User: The target is the DprA winged helix domain-containing protein from Neorhizobium sp. S3-V5DH.

Target sequence: MVWTMDRHEDTMTALVNLLRELGTETIDMFDIGVPLVDRGFTQNEIVDAIMMLEHRRFVELIPGNRLRVLKLL

Starting nanobody, numbered sequentially along the chain: QVQLQESGGGLVQAGGSLRLSCTASGRTSSIYTVGWFRQAPGKEREFVATVRWISGGTDYADSVKGRFTISRDNAKNTVYLQMNSLKPEDTAVYYCAAERINLQKPSSDWDYWGQGTQVTVSS

Computed backbone of the complex, before any changes:
Amino acid sequence: MVWTMDRHEDTMTALVNLLRELGTETIDMFDIGVPLVDRGFTQNEIVDAIMMLEHRRFVELIPGNRLRVLKLL
Amino acid sequence: QVQLQESGGGLVQAGGSLRLSCTASGRTSSIYTVGWFRQAPGKEREFVATVRWISGGTDYADSVKGRFTISRDNAKNTVYLQMNSLKPEDTAVYYCAAERINLQKPSSDWDYWGQGTQVTVSS
């Protein structure tokens, strides 16, 4: 078992990789949350990473529990 | 655990204006969008406008474009709906609603609703 010291960086890396893999402009946040929770990230870690991407204008959270990708990740 | 409180409704003549307010309280940290809906007697509830909490992006129903403006004041946890050039068909109960990020289940309806505020536009 390998454990990293910086969960925030690991969560952000996993989130960005997942968004790249999904490849669509608009993504249901359930489709993001389920795979990342299955990998052992907490809901708070995932929410924080998503909010960071929105704060920096890489994504926009839109009605319907969805995320729109604004910039190439 | 989020309460939404509308205010600003009332009676106004056609052509007039009203400004609605929706103040959010409680655990608001995961709220990412706030919107307005309305329901006239005998009709289904319909979408009016939304604003994104962080980006400020907006969307409007076609029936209100150019007449209604949604805005936000994040310092006050408040969203406003400025309604101009009001028509009798705008008569309805107006509801504030909010969505939170949900990582555990598929897309759903809006998570929180206010009690509604009556708007009556007389001819």

Reply: Every structure and binding outcome here is a prediction from a modeled interface, not a measurement.

User: The first step is Leu103→Phe/Lys105→Trp in the binder's CDR3. Leu103 rests against target Gly33, Gln43, Ile46 and Val47, while Lys105 grazes target Phe30 and Asn65. Any binding benefit?

Reply: None. It's a large predicted liability, and the variant has no reliable bound structure. Two bulkier aromatic side chains may crowd the loop, but their effects can't be separated here. The starting design remains the parent sequence.

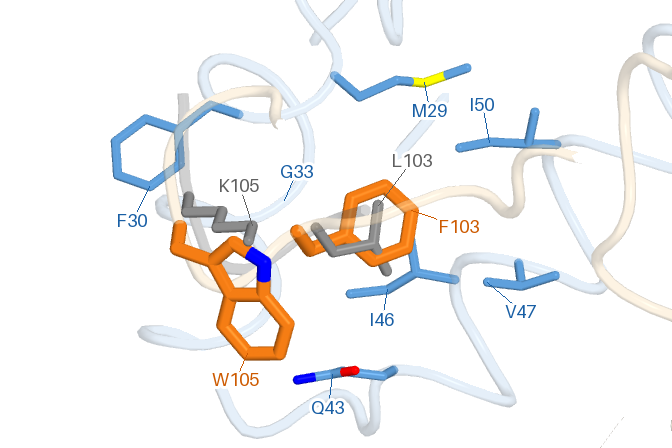
Leu103→Phe/Lys105→Trp near target Phe30, Gly33, Gln43, Ile46 and Val47, with old side chains gray, new ones orange and target residues blue. Here and below, any dashes link polar atoms that lie close in one sampled model; the discussion ignores those that don't recur across predictions.

User: Binder Ile101, in CDR3, contacts target Met29, Val47, Met51 and Leu61. For Ile101→Val/Lys105→Asn, which way does binding move?

Reply: No directional change is predicted, so the parent stays. Val101 keeps target Met29 and Val47 but no longer reaches Met51 or Leu61, and Asn105 is as peripheral as the lysine was. This hydrophobic patch seems to accept a slightly shorter side chain.

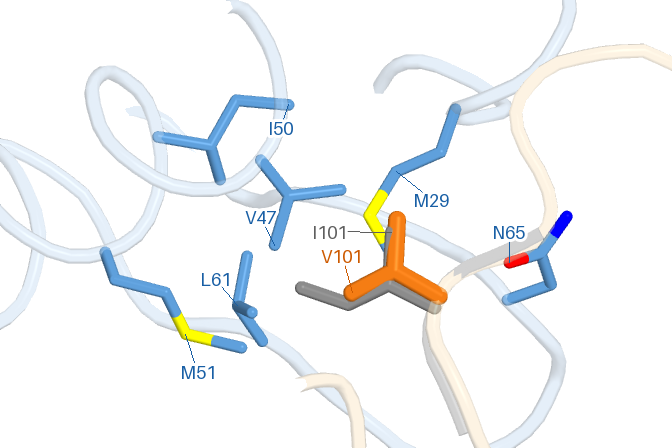
Ile101→Val beside target Met29, Val47, Met51 and Leu61.

User: Binder Ser29, in CDR1, only brushes target Met51, and Leu103 lies against the target's helices. True or false: Ser29→Lys/Leu103→Phe makes a weaker binder.

Reply: True, it is predicted to be weaker, with no dependable binding geometry. Phe103 has now appeared in two losing pairs, which makes it a suspect, although Lys29 could contribute.

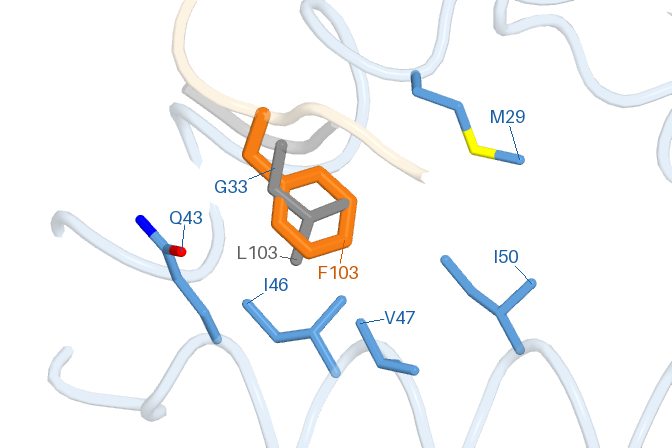
Leu103→Phe among target Met29, Gly33, Gln43, Ile46 and Val47.

User: Binder Gln104, in CDR3, leans on target Gln43 and hydrogen-bonds to it. Is Gln104→Gly tolerated without loss of affinity?

Reply: No, predicted affinity is lost. Gly104 gives up both interactions with target Gln43 and merely skims Phe30. Removing the side chain probably costs a well-matched polar contact, and glycine may also loosen the loop.

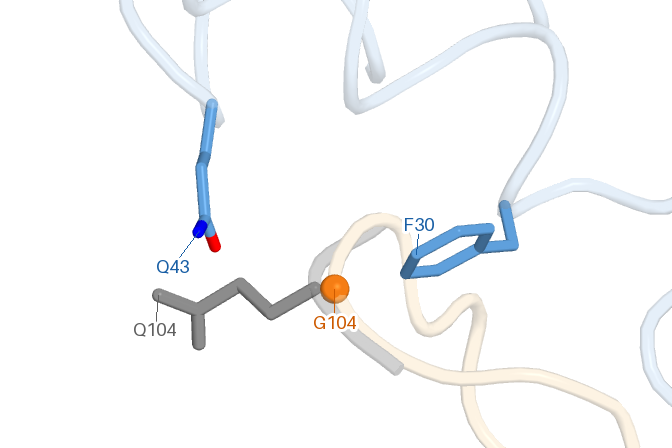
Gln104→Gly near target Phe30 and Gln43.

User: Binder Ser55, in CDR2, lightly touches target Arg57 and Glu60, and binder Arg100, in CDR3, lightly touches target Asn65. Any benefit from Ser55→Gln/Arg100→Thr?

Reply: No benefit and no harm are predicted. Gln55 lies against target Glu54 and Arg57, hydrogen-bonding to Arg57 and to the backbone of Glu54 and His55. Thr100 stays marginal. The new bonds bring no net gain, perhaps because exposed polar groups already bond well with water. Neither mutation is kept.

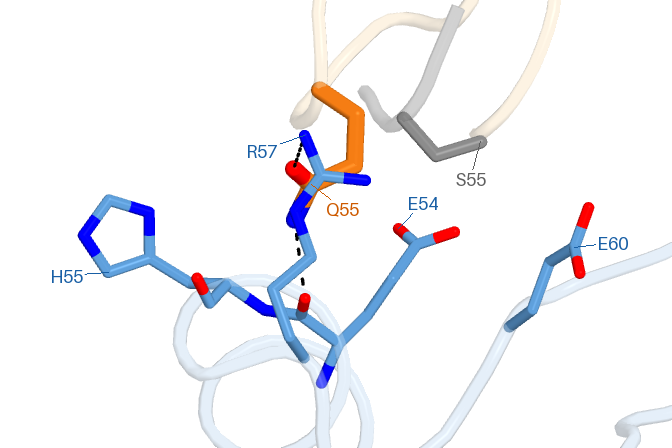
Ser55→Gln beside target Glu54, His55, Arg57 and Glu60.

User: Binder Gly57, in CDR2, has no steady target contact, while the backbone of binder Asn102, in CDR3, hydrogen-bonds to target Asn65. What direction does binding take with Gly57→His/Asn102→Ile?

Reply: Downward: predicted binding deteriorates sharply, and no convincing complex emerges. A branched isoleucine could distort the backbone that meets target Asn65, or CDR2 could need its flexible glycine. The pair doesn't tell us which.

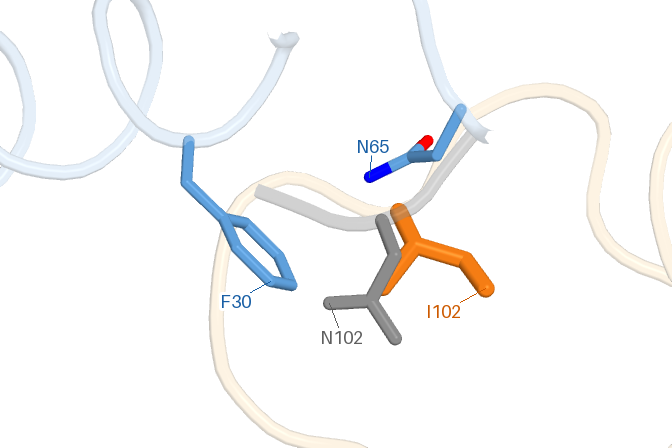
Asn102→Ile near target Phe30 and Asn65.

User: Binder Ser107, in CDR3, hydrogen-bonds to target Asp28 through both side chain and backbone, and also to the backbone of target Gly64. True or false: Ser107→Asp weakens binding.

Reply: True, it is predicted to become much weaker, with no trustworthy placement on the target. The likely cause is repulsion, since the mutation puts a negative charge next to target Asp28.

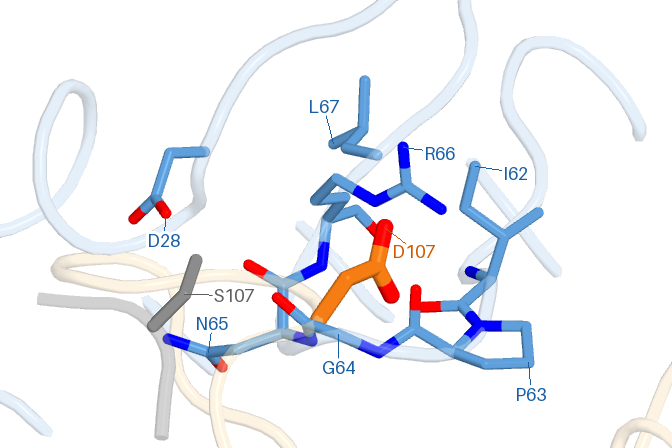
Ser107→Asp superimposed on the parent's pose, near target Asp28, Gly64, Asn65 and Arg66.

User: Binder Ser29 brushes target Met51, and binder Asn102 makes its backbone bond to target Asn65. Is Ser29→Asp/Asn102→Asp tolerated without loss of affinity?

Reply: No, modeled affinity falls. Both contacts survive, so they don't explain the loss. Added negative charge may suit this rather acidic target poorly, but neither aspartate can be singled out.

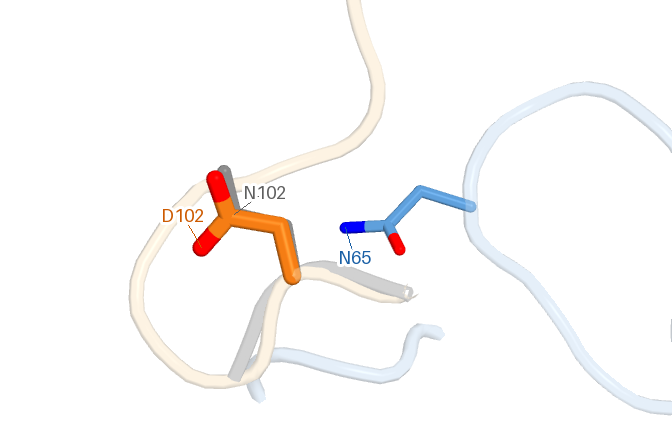
Asn102→Asp beside target Asn65.

User: Binder Ser30, in CDR1, grazes target Met51, and binder Ser55 sits at the edge of target Arg57 and Glu60. Any benefit from Ser30→Gly/Ser55→Thr?

Reply: Yes, a predicted benefit, and this variant becomes the parent sequence. Thr55 nestles against target Glu54 and Arg57 and hydrogen-bonds to Glu60, while Gly30 still only grazes Met51. Binder Ser107 gains contact with target Asn65 and loses its bond to Gly64. Threonine's added methyl may improve the fit, but Gln55 also gained contacts without a benefit, and Gly30 could matter through loop shape. The credit belongs to the pair.

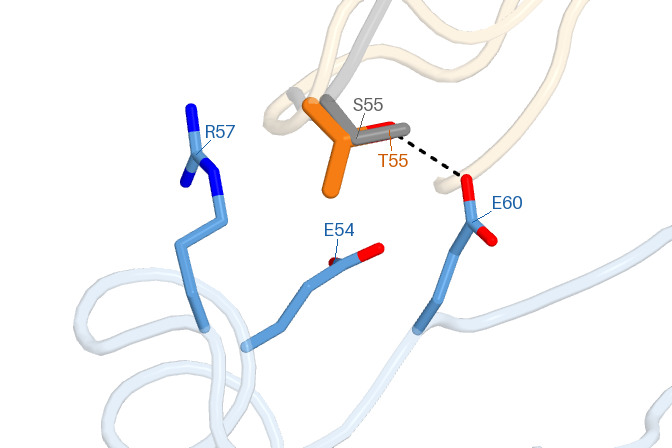
Ser55→Thr beside target Glu54, Arg57 and Glu60.

User: In this parent, binder Leu103 still contacts target Gly33, Gln43, Ile46 and Val47. Which way does binding go with Leu103→Phe alone?

Reply: Downward, by a large predicted margin. The ring keeps those contacts and adds target Met29 and Ile50, but binder Gln104 loses its hold on target Gln43, and binder Tyr32 loses target Met29. Phenylalanine seems to fit only by displacing its neighbors, so touching more residues need not mean a better interface.

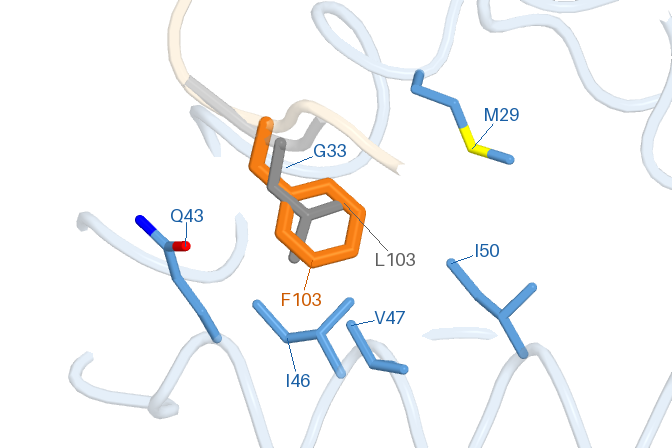
Leu103→Phe among target Met29, Gly33, Gln43, Ile46, Val47 and Ile50.

User: Binder Gln104 has its contact and hydrogen bond with target Gln43. True or false: Gln104→Trp makes a weaker binder.

Reply: True, the predicted binding weakens. Trp104 preserves both interactions with target Gln43 and reaches Val37, yet binder Tyr32 loses target Met29 and binder Ser107 loses target Asn65. Accommodating the large ring probably shifts other parts of the interface.

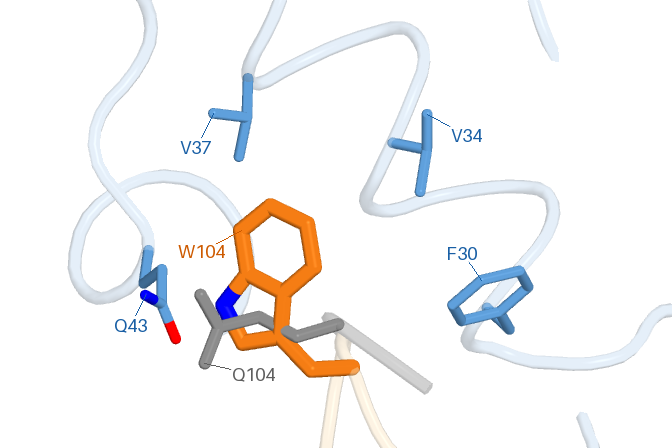
Gln104→Trp near target Phe30, Val34, Val37 and Gln43.

User: Binder Ile54, in CDR2, lies along target Met51, Glu54 and His55. Is Ile54→Lys tolerated without loss of affinity?

Reply: No, a great deal of predicted affinity is lost, and the binding mode becomes uncertain. Although target Glu54 offers an opposite charge, this helix surface appears to favor a compact hydrophobic side chain. Lysine's charge may also sit badly near target Arg57.

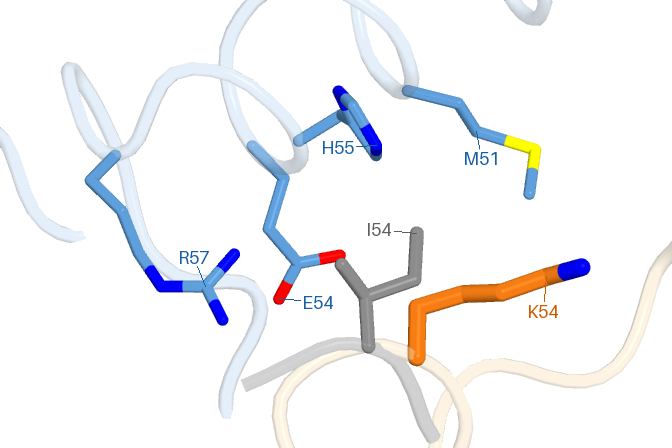
Ile54→Lys superimposed on the parent's pose, near target Met51, Glu54, His55 and Arg57.

User: Binder Arg52, in CDR2, forms a salt bridge with target Glu60, and binder Leu103 contacts target Gly33, Gln43, Ile46 and Val47. Any benefit from Arg52→His/Leu103→Ile?

Reply: None. It's a major predicted liability. His52 gives up the salt bridge, instead hydrogen-bonding to target Glu54 and the backbone of Leu61. Ile103 branches closer to the backbone than leucine and misses target Val47. Either the lost charge pair or the altered fit could be responsible.

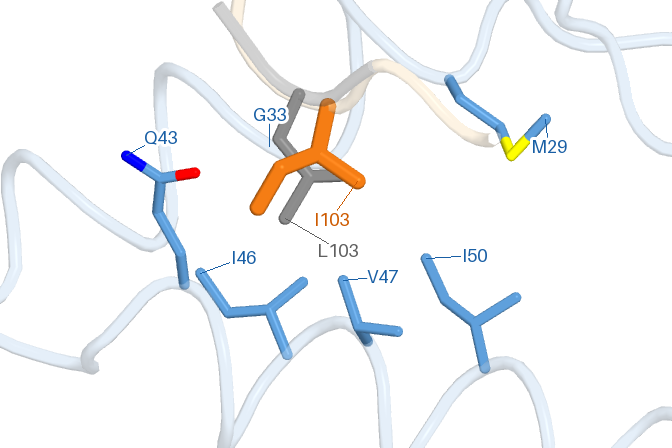
Leu103→Ile among target Gly33, Gln43, Ile46 and Val47.

User: In the current parent, binder Ser107 rests against target Asn65. For Ser107→Trp, what is the direction of any change?

Reply: Upward: predicted binding improves, and Trp107 joins Gly30 and Thr55 in the parent sequence. It covers target Gly64 as well as Asn65. Glycine leaves the target's loop backbone exposed, which plausibly suits a broad, flat ring. It also suggests that Asp107 suffered from its charge more than from losing the serine.

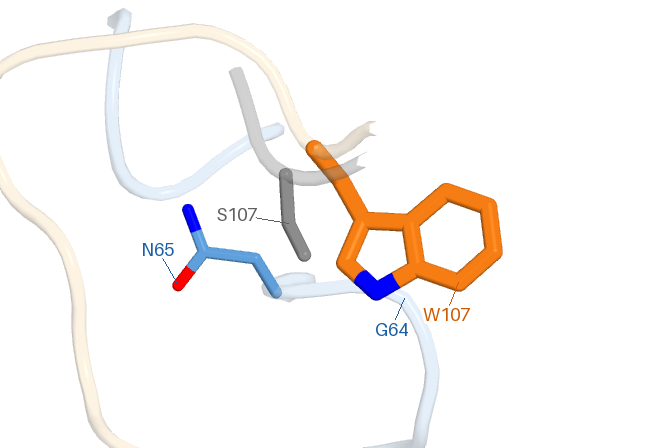
Ser107→Trp beside target Gly64 and Asn65.

User: Binder Tyr32, in CDR1, contacts target Met29, Leu61 and Ile62 and hydrogen-bonds to the backbone of Asn65. Binder Lys105 grazes target Phe30 and Asn65. True or false: Tyr32→Trp/Lys105→Arg weakens binding.

Reply: True, it becomes far weaker in the prediction, with no well-defined complex. Tryptophan is bulkier and lacks tyrosine's hydroxyl, making it the likelier cause than a conservative change at peripheral position 105, but neither is isolated.

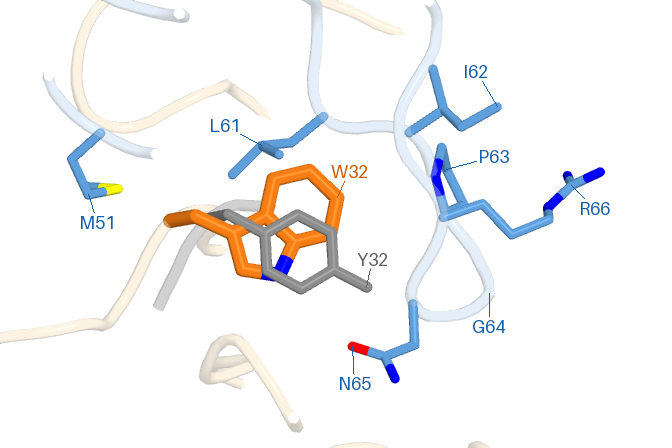
Tyr32→Trp near target Leu61, Ile62, Gly64 and Asn65.

User: With Trp107 in place, binder Gln104 rests on target Gln43 without the hydrogen bond. Is Gln104→Trp tolerated in this parent?

Reply: No, and the predicted loss of affinity is large. Trp104 leaves target Gln43 for Val34 and Val37. Binder Trp107 loses target Gly64 and Asn65, and binder Tyr32 again loses target Met29. The two tryptophans apparently can't both be seated well, and a few new contacts elsewhere don't compensate.

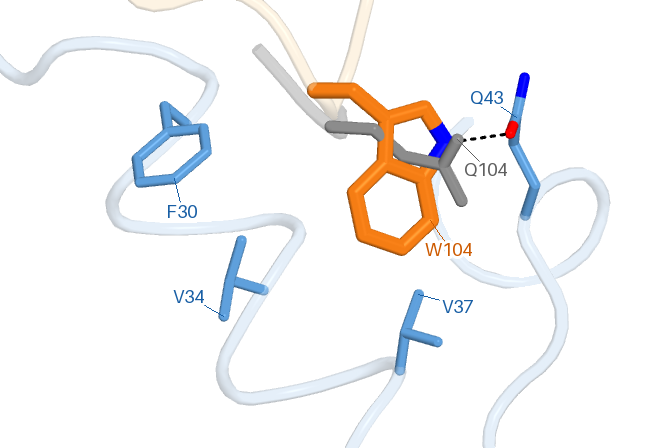
Gln104→Trp near target Val34, Val37 and Gln43.

User: Binder Leu103 now contacts target Met29, Gly33, Gln43, Ile46 and Val47, and binder Pro106, also in CDR3, rests on target Phe30. Any benefit from Leu103→Tyr/Pro106→Ser?

Reply: None. Predicted binding drops steeply, and the variant finds no reliable position on the target. Tyrosine probably crowds the site as phenylalanine seemed to, while serine removes a rigid, nonpolar partner for target Phe30. Both could contribute.

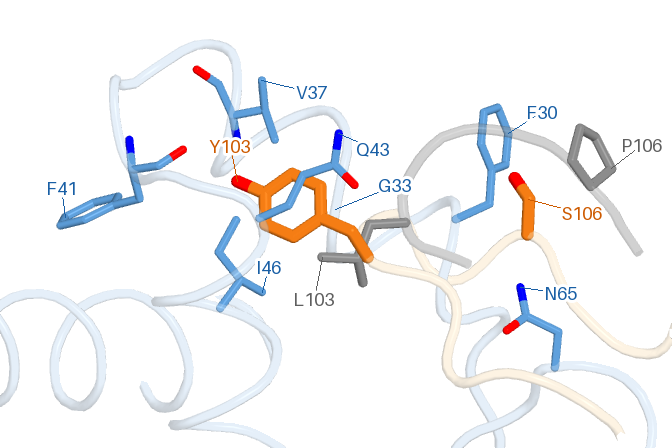
Leu103→Tyr/Pro106→Ser superimposed on the parent's pose, near target Phe30, Gly33, Gln43 and Ile46.

User: Binder Thr33, in CDR1, contacts target Pro63, and binder Pro106 contacts target Phe30. Which way does Thr33→Ile/Pro106→Val move binding?

Reply: No directional change is predicted, and the parent stays. Ile33 and Val106 keep the same partners. Binder Tyr32 loses target Met29 and binder Trp107 loses target Asn65, but new hydrogen bonds elsewhere may offset this. Proline's ring seems dispensable when another small nonpolar side chain meets target Phe30.

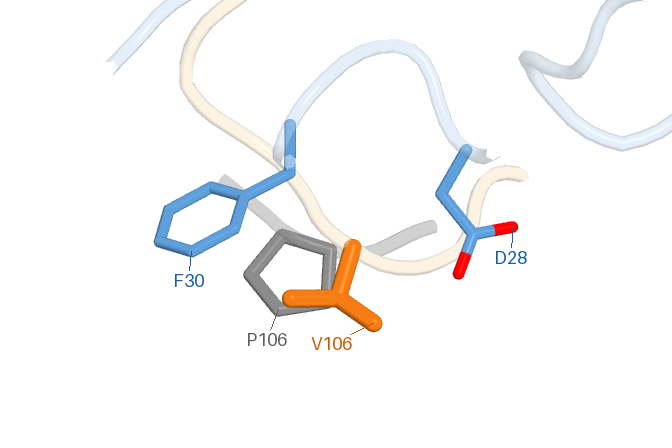
Pro106→Val near target Asp28 and Phe30.

User: Binder Tyr32 spans target Met29, Leu61 and Ile62 and bonds to the backbone of Asn65. True or false: Tyr32→Ala makes a weaker binder.

Reply: True, it is predicted to be much weaker. Ala32 retains only target Leu61, and the hydrogen bond is gone. Binder Thr33 picks up target Ile62 and binder Glu99 moves against target Gly64, without making up the loss. Tyrosine probably suits this site by supplying both hydrophobic coverage and a hydroxyl that reaches the target's backbone.

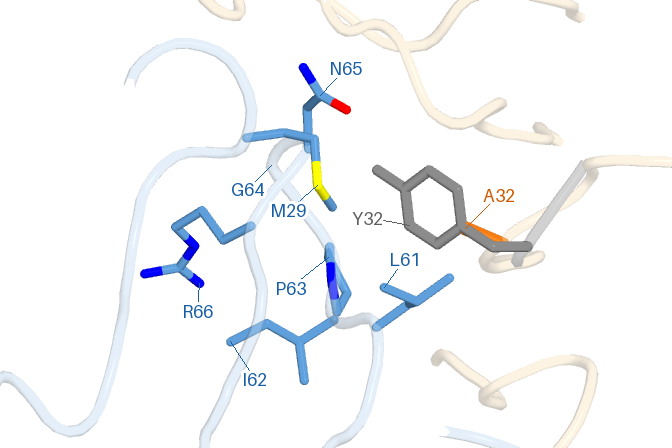
Tyr32→Ala near target Met29, Leu61, Ile62 and Asn65.

User: Which design comes out best overall?

Reply: The one carrying Ser30→Gly/Ser55→Thr/Ser107→Trp. It is predicted to bind far better than the starting design, though its modeled interface is only moderately certain.

Final sequence: QVQLQESGGGLVQAGGSLRLSCTASGRTSGIYTVGWFRQAPGKEREFVATVRWITGGTDYADSVKGRFTISRDNAKNTVYLQMNSLKPEDTAVYYCAAERINLQKPWSDWDYWGQGTQVTVSS

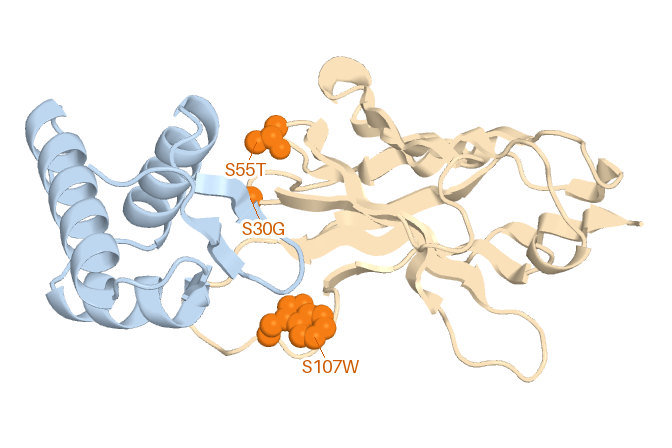
The whole final complex, with the target pale blue, the binder pale orange and the side chains that differ from the start as orange spheres.

User: What does this target want from a binder?

Reply: The predictions favor closely fitted hydrophobic side chains on the target's helices. Binder Leu103 suits the site around target Gly33, Ile46 and Val47, where phenylalanine alone is costly. Binder Ile101 covers target Met29, Val47, Met51 and Leu61, with valine apparently acceptable. Binder Ile54 lies along target Met51, Glu54 and His55, and a small proline or valine at binder position 106 meets target Phe30.

Around the target's strand and loop from Glu60 to Asn65, they favor tyrosine at binder position 32 and tryptophan at 107. Binder Glu99 and Asn102 supply hydrogen bonds to that loop, and binder Arg52 pairs with target Glu60, though none of these three is varied alone. Glutamine is preferred at binder position 104, beside target Gln43, and Gly30 and Thr55 help as a pair.

The predictions argue against aromatic rings at binder positions 103 and 104, stripping the side chain from 32 or 104, lysine at 54 and aspartate at 107. Added bulk is favored where it covers open surface, and disfavored where it appears to dislodge the contacts around it.